Engineer: A tyrosine on one of the target's helices meets side chains from two different helices of the binder, an 89-residue minibinder. The target is a type II toxin-antitoxin system RelE/ParE family toxin from Chitinophagaceae.

The target sequence is MAHTIVITPFAHNDEYEAYTWYEEQRIGLGEELLKELETAYQKISNNPEHYSFIDERKELRDFLIHRFPYLVVYRINGNTVEIIAVHHGKKHPSKKHGDKK

The starting design is SKVDEVVREQERIVKKIKDKIMNNPDISDKQKRNVKVLVELFKRSVKYISSDSEDDDEKKKIIILIIAFDFFRYKLYEILIIDKKKKKQ

Predicted complex (target, then binder):
Amino acid sequence: MAHTIVITPFAHNDEYEAYTWYEEQRIGLGEELLKELETAYQKISNNPEHYSFIDERKELRDFLIHRFPYLVVYRINGNTVEIIAVHHGKKHPSKKHGDKK
Amino acid sequence: SKVDEVVREQERIVKKIKDKIMNNPDISDKQKRNVKVLVELFKRSVKYISSDSEDDDEKKKIIILIIAFDFFRYKLYEILIIDKKKKKQ
Repeated sequence: MAHTIVITPFAHNDEYEAYTWYEEQRIGLGEELLKELETAYQKISNNPEHYSFIDERKELRDFLIHRFPYLVVYRINGNTVEIIAVHHGKKHPSKKHGDKK
Repeated sequence: SKVDEVVREQERIVKKIKDKIMNNPDISDKQKRNVKVLVELFKRSVKYISSDSEDDDEKKKIIILIIAFDFFRYKLYEILIIDKKKKKQ
């Protein structure tokens, strides 16, 4: 059963920054990135529990998109998949500040 | 539906802002390309929300649409007034 995709403002900004970066490298490359992101979102929407957790609280998962070194970070909330971030895979999630308190 | 009405109004407003930017000669070609990207990302966001009708939580869909719209409107507006702040130096 397909889940509704909801993209957070933070993730929207990540998409915009990734797109503009690749367009500066070569015109059209950002559009290819967006196409791969759309494919990734569809795969996640169709089977969101299939992909591994990335955090100790088992709330966040990631998906490496095809061709580009970008990770889609998301969580499942009922019938919704919330896209939290879209960031470069070389950078560790500096947002792993899941405080252990 | 109410979701369709919200989408139609949001798309109308975004198009108005886009056209104002595209017709502004003080805005660079690079920023005009960035505007086209923002509009494309907005349309994709709307498509994801409105294309899934299995669960009719209309109120939640409208709230999510408003949040996304506020983000894109803010980013577009930022470009529209960029000459006032980022180019004065």

Analyst: That tyrosine is the target's Y16. The binder's second and third helices cover it and nearby H12, and reach the strand carrying the target's I5, V6 and I7. All structures and binding changes here are computational predictions, not observations.

Engineer: The first trial is V37I. The binder's V37, in helix 2, rests against the target's Y16 and Y19. Would this disrupt binding?

Analyst: Yes, predicted binding weakens. Isoleucine keeps both tyrosines and adds the target's T20, but the binder's E40 now lies near the target's E31. Repulsion between those acids may outweigh the extra packing.

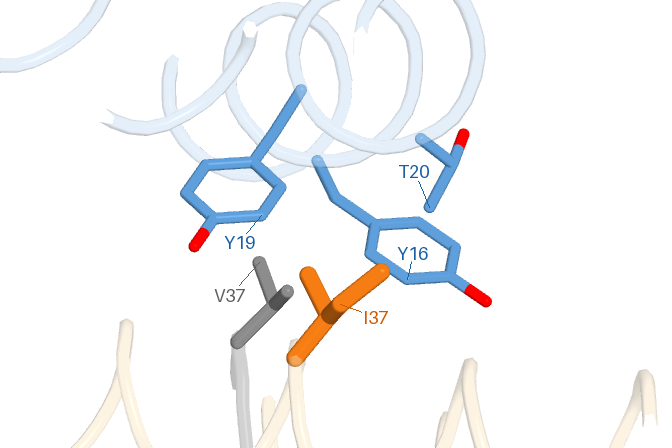
V37I with target Y16, Y19 and T20; close-ups show the old side chain in gray, the new in orange and target residues in blue. In every panel, a dashed line is a polar contact in that particular model; the text counts only contacts that most of the models share.

Engineer: The binder's I64, in helix 3, touches the target's V6. What happens with I64T?

Analyst: Predicted binding stays about level. Threonine still meets V6, perhaps because it retains isoleucine's branched shape. The start remains the working design.

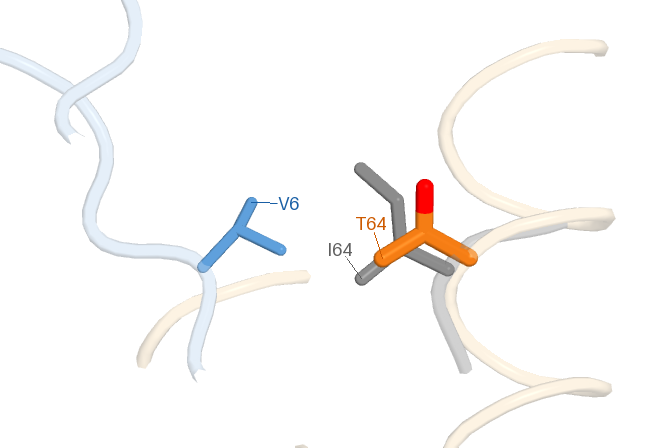
I64T beside target V6.

Engineer: Does K30A/D57K hold the target more firmly? The binder's K30 forms a salt bridge with the target's E24, while D57, in a loop, has no lasting contact.

Analyst: Yes, more firmly in the prediction, so this becomes the working design. Neither new residue touches the target steadily. The binder's R33 gains the target's I27, while its S45 loses a hydrogen bond to the target's H12. The salt bridge seems dispensable, but the contacts neither explain the gain nor show which substitution supplies it.

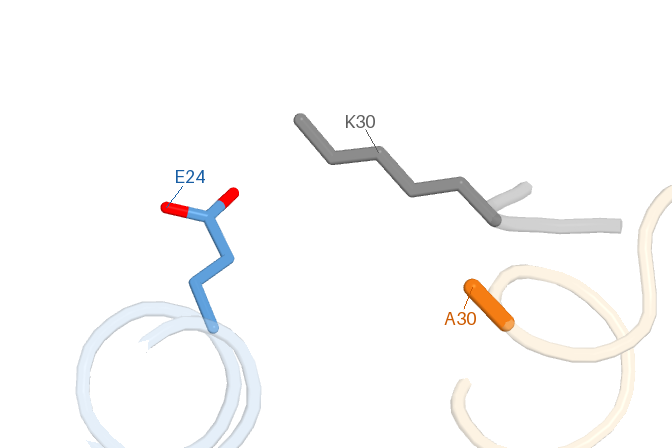
K30A beside target E24.

Engineer: Next is L38F/R44F. The binder's L38 lies against the target's Y16, and R44 only grazes the target's L34 and E38. Would this disrupt binding?

Analyst: Yes, severely, by the prediction. No reliable bound arrangement emerges. A rigid ring might crowd Y16, or losing arginine might leave the target's acids without a partner.

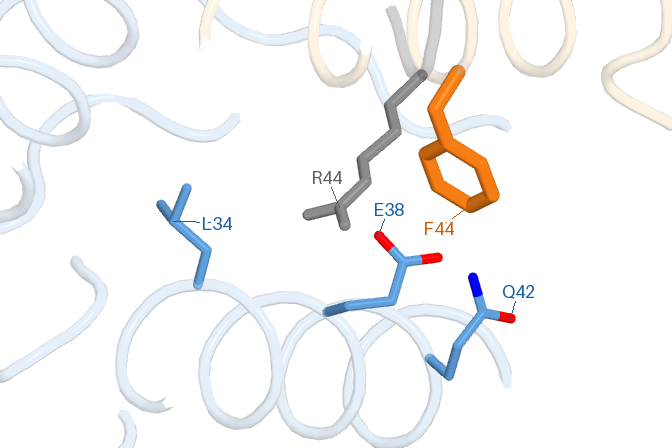
R44F overlaid on the earlier design's pose, with target L34, E38 and Q42.

Engineer: What happens with L41M? In the working design, the binder's L41 contacts the target's E15 and L34.

Analyst: Predicted binding improves, and M41 is carried forward. It lies against the target's E15 and Y16, and the binder's S45 regains its hydrogen bond to H12. A flexible, unbranched side chain probably settles into this spot more easily than leucine.

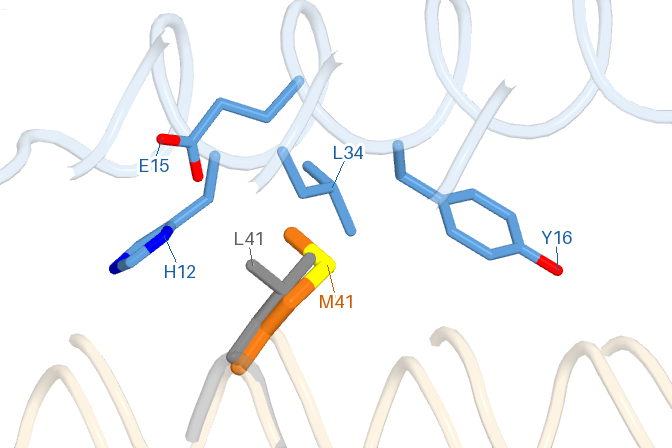
L41M among target H12, E15, Y16 and L34.

Engineer: The binder's N34 touches the target's Y16, and V37 now touches the target's Y19 and L34. Is binding firmer with N34I/V37I?

Analyst: No, it is predicted to be far weaker, with no dependable docking. V37I alone cost less on the starting design, which casts suspicion on replacing the small, polar asparagine, though the backgrounds differ.

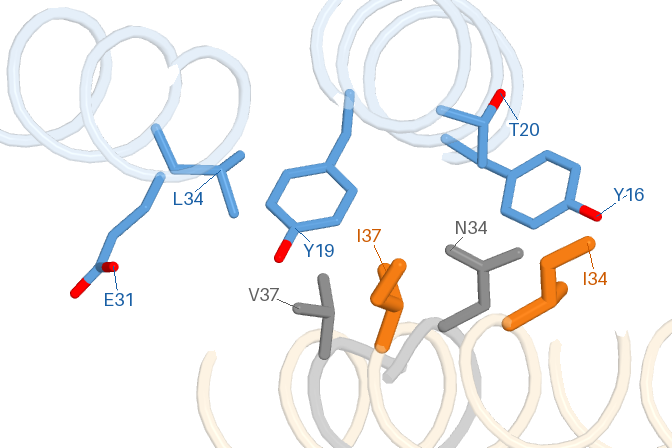
N34I/V37I with target Y16, Y19, T20, E31 and L34.

Engineer: Would N34V/Y48D disrupt binding? The binder's N34 meets the target's Y16, and Y48 covers the target's I5 and I7.

Analyst: Yes, the predicted loss is large, and the binder finds no convincing placement. Aspartate would offer charge where the isoleucines had a ring to pack against, but N34V may also contribute.

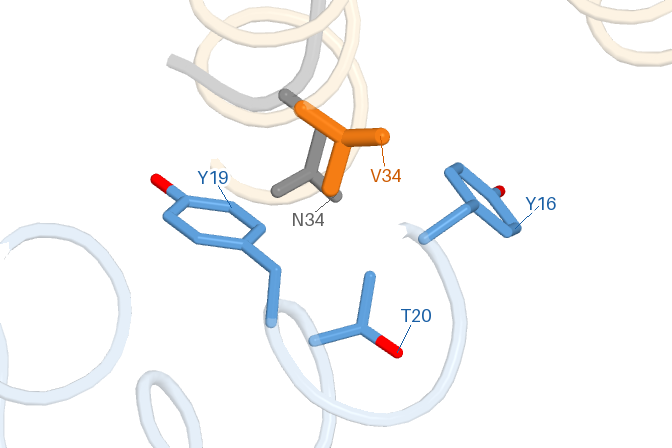
N34V with target Y16, Y19 and T20.

Engineer: What about V37L/I64L? The binder's V37 sits against the target's Y19 and L34, and I64 against the target's V6.

Analyst: Predicted binding deteriorates sharply. Both leucines keep those partners, the binder's M41 adds the target's H12, and its Y48 gains a hydrogen bond to the target's E38. These contacts do not explain the loss.

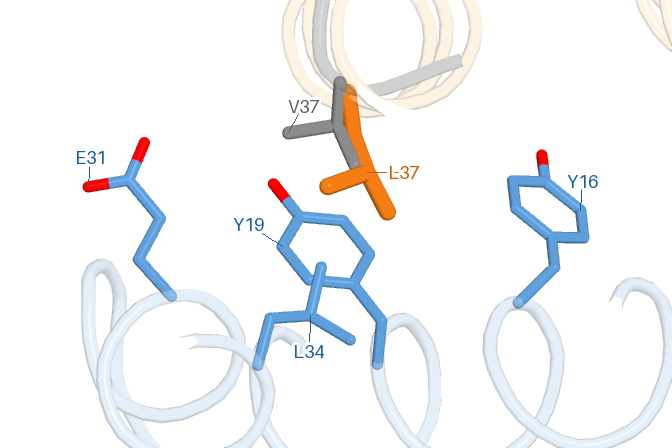
V37L with target Y16, Y19, E31 and L34.

Engineer: Y48K replaces the binder's ring over the target's I5 and I7. Is the target held more firmly?

Analyst: No, less firmly in the model. Lysine keeps I5 and forms a salt bridge with the target's E38, but it loses I7, and the binder's R44 loses its own bridge to E38. It seems to give up hydrophobic cover merely to take over an existing charge pair.

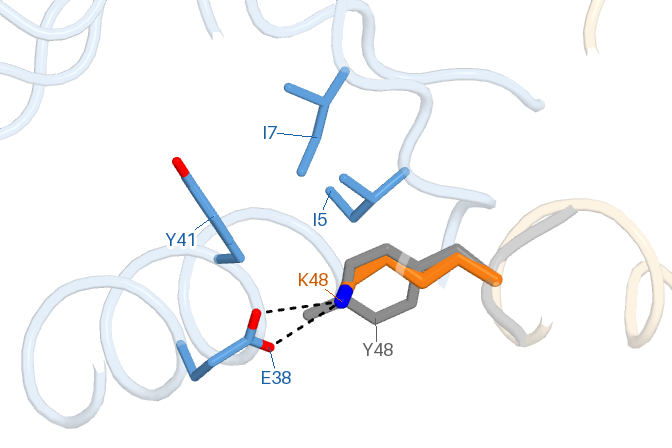
Y48K with target I5, I7, E38 and Y41.

Engineer: The binder's F71, in helix 3, nestles against the target's P9, H12 and N13. Would F71M disrupt binding?

Analyst: Yes, predicted binding falls steeply, and no trustworthy complex forms. Methionine is hydrophobic too, so the likely requirement is a broad, flat ring against the proline and histidine.

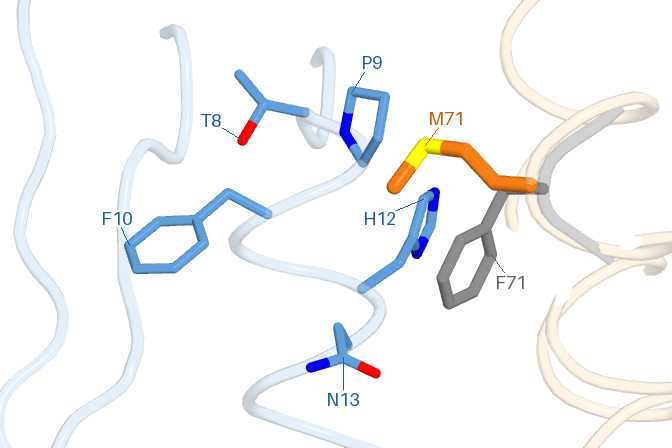
F71M overlaid on the earlier design's pose, with target P9, F10, H12 and N13.

Engineer: What happens with V37I/I67V? The binder's V37 contacts the target's Y19 and L34, and I67 contacts the target's P9.

Analyst: Predicted binding is about unchanged, so neither is kept. I37 adds the target's E31, V67 still reaches P9, and the S45 hydrogen bond to the target's H12 disappears. Isoleucine at 37 is therefore not always costly; either the changed background or I67V could account for that.

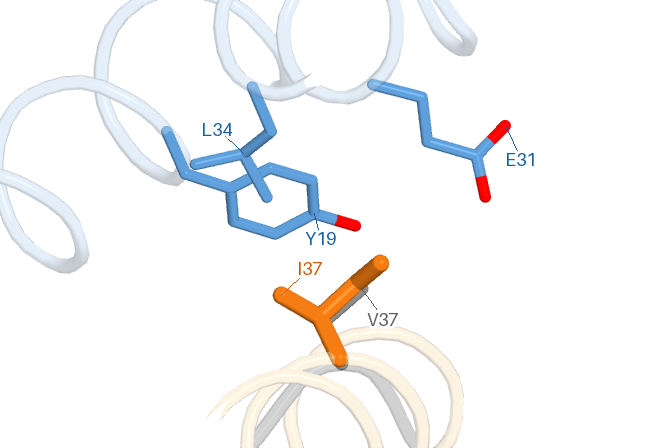
V37I with target Y19, E31 and L34.

Engineer: The binder's R44 now bridges the target's E15 and E38 and also packs against E38. Does R44L give a firmer hold?

Analyst: No, a far weaker one is predicted. Leucine only brushes E38, and a new hydrogen bond from the binder's E54 to the target's N79 does not compensate. This acidic patch probably needs a long, positive side chain, which also fits the L38F/R44F result.

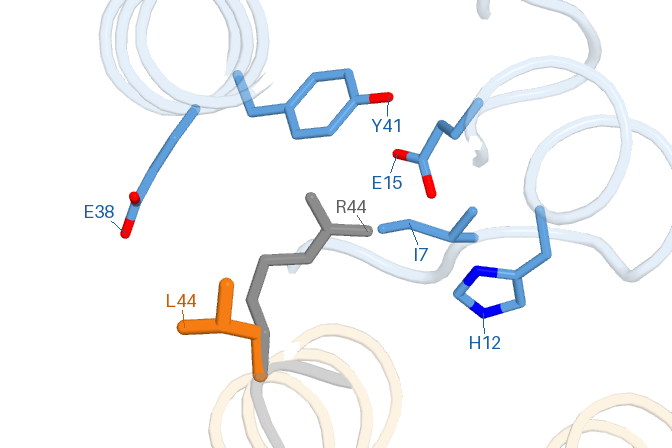
R44L with target I7, H12, E15, E38 and Y41.

Engineer: The binder's M41 rests on the target's E15 and Y16. Would M41R disrupt binding?

Analyst: Yes, heavily: the prediction gives no credible bound position. Despite the nearby glutamate, this spot appears to want nonpolar packing, which leucine and methionine both provide. Burying arginine's charge is probably too costly.

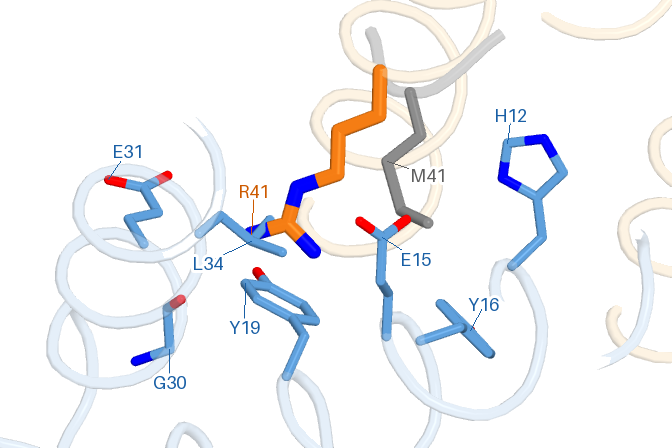
M41R overlaid on the earlier design's pose, with target H12, E15, Y16, Y19 and L34.

Engineer: What happens with F72L, where the binder's phenylalanine leans on the target's H12?

Analyst: Predicted binding drops greatly. Leucine makes no stable target contact, the binder's S45 loses its hydrogen bond to H12, and its Y48 loses the target's I7. The ring may both cover the histidine and help hold helix 2 in position.

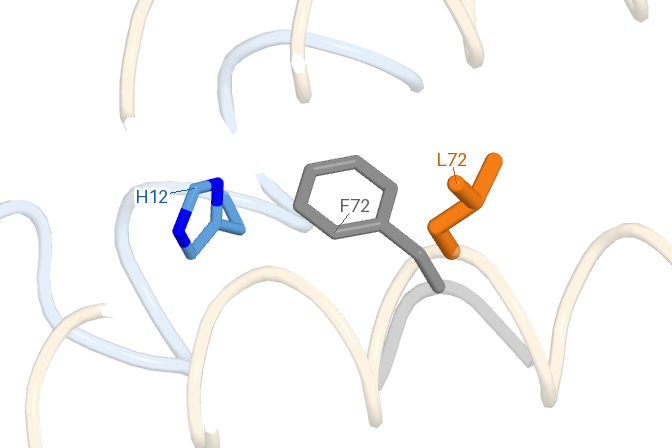
F72L beside target H12.

Engineer: The binder's N34 and L38 both touch the target's Y16. Is binding firmer with N34L/L38I?

Analyst: No, it is modelled as much weaker, with the binder's placement uncertain. Both new residues are hydrophobic, so shape or lost polarity may be the trouble around Y16. Their effects cannot be separated.

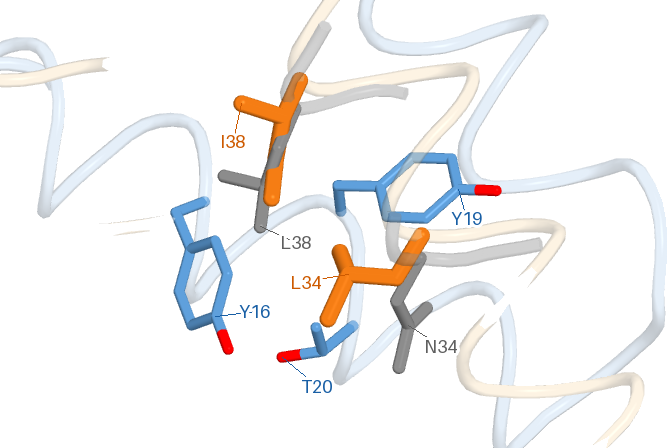
N34L/L38I with target Y16, Y19 and T20.

Engineer: Would S50T/I64Y disrupt binding? The binder's S50, in helix 2, has no steady partner on the target, and I64 meets the target's V6.

Analyst: No, predicted binding strengthens, and both enter the working design. T50 still lacks a steady contact, and Y64 keeps V6. The larger ring may cover the strand better, but no new partner appears, and an indirect effect of T50 remains possible.

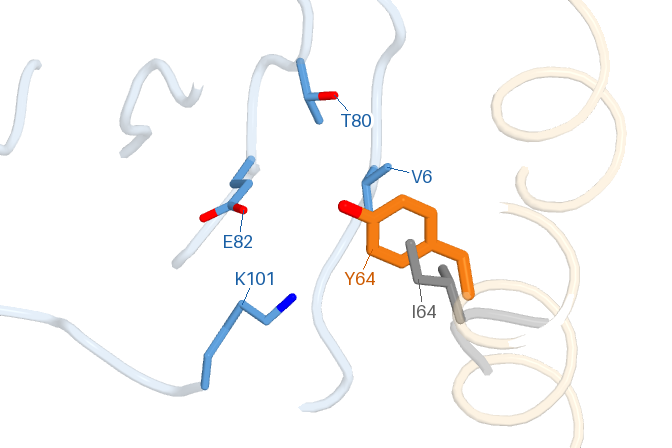
I64Y with target V6, T80, E82 and K101.

Engineer: What happens with V37W/Y48V? The binder's V37 now touches the target's Y19, and Y48 spans the target's I5, I7 and Y41.

Analyst: Predicted binding deteriorates greatly, leaving no reliable docking. Tryptophan may be too bulky beside Y19, and valine too short to cover the isoleucines. Either could be responsible.

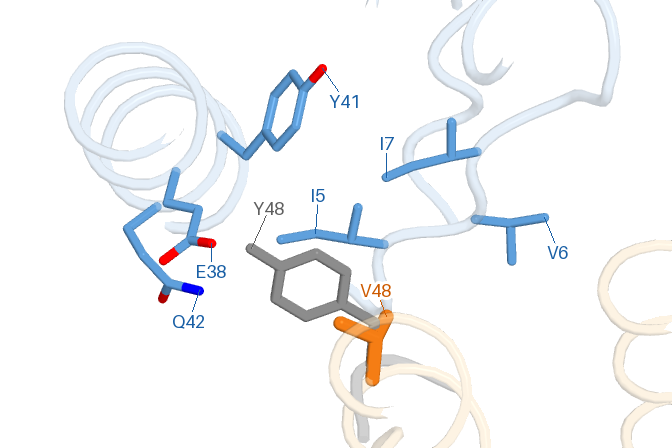
Y48V overlaid on the earlier design's pose, with target I5, I7, E38 and Y41.

Engineer: Does L38I/F72Y bind more firmly? The binder's L38 contacts the target's Y16, and F72 the target's H12.

Analyst: No, far less firmly in the prediction, and no convincing complex appears. Isoleucine branches closer to the backbone and tyrosine adds a hydroxyl; either might upset a close fit.

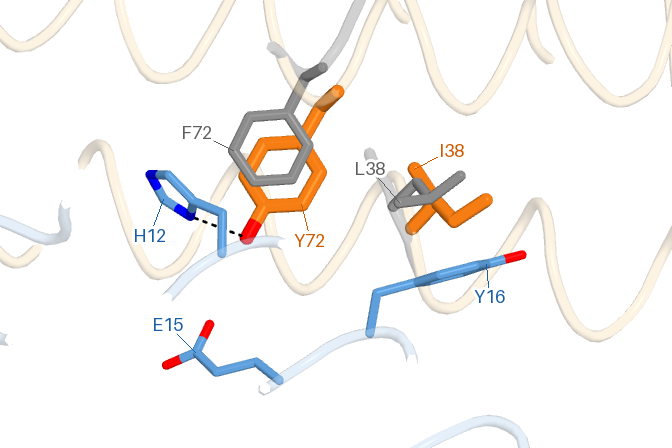
L38I/F72Y with target H12, E15 and Y16.

Engineer: Which design comes out best overall?

Analyst: The one carrying K30A/L41M/S50T/D57K/I64Y. Its predicted binding is far better than the start's, and its interface is modelled with confidence.

Its sequence is SKVDEVVREQERIVKKIKDKIMNNPDISDAQKRNVKVLVEMFKRSVKYITSDSEDDKEKKKIIYLIIAFDFFRYKLYEILIIDKKKKKQ

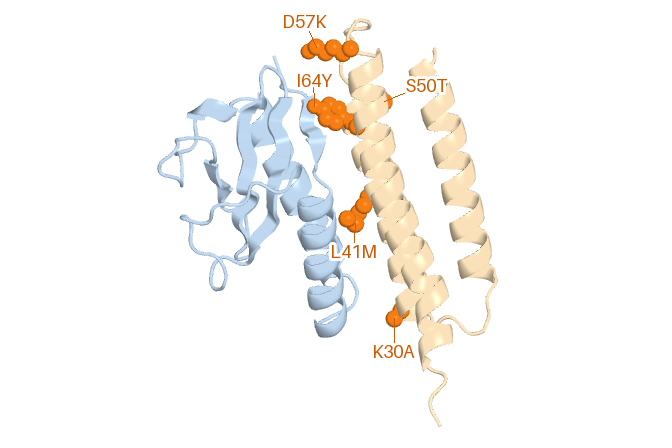
The final complex, with the target in pale blue, the binder in pale orange and side chains that differ from the start as orange spheres.

Engineer: So what does this target want from a binder?

Analyst: The predictions favor phenylalanine at binder positions 71 and 72 around the target's P9 and H12, and tyrosine at 48 across its I5, I7 and Y41. They favor flexible, nonpolar methionine at 41 against the target's E15 and Y16, and arginine at 44 by its E15 and E38. Single substitutions support each choice.

Around the target's Y16 and Y19, they favor keeping the binder's N34, L38 and compact V37, although N34 and L38 change only in pairs. Position 64, against the target's V6, is more forgiving: threonine is tolerated, and tyrosine accompanies a predicted gain when paired with T50.

They argue against removing the rings at 48, 71 and 72, putting charge at 41, or making 44 hydrophobic. An added contact or salt bridge is no reason in itself to expect tighter binding, especially if it displaces existing packing.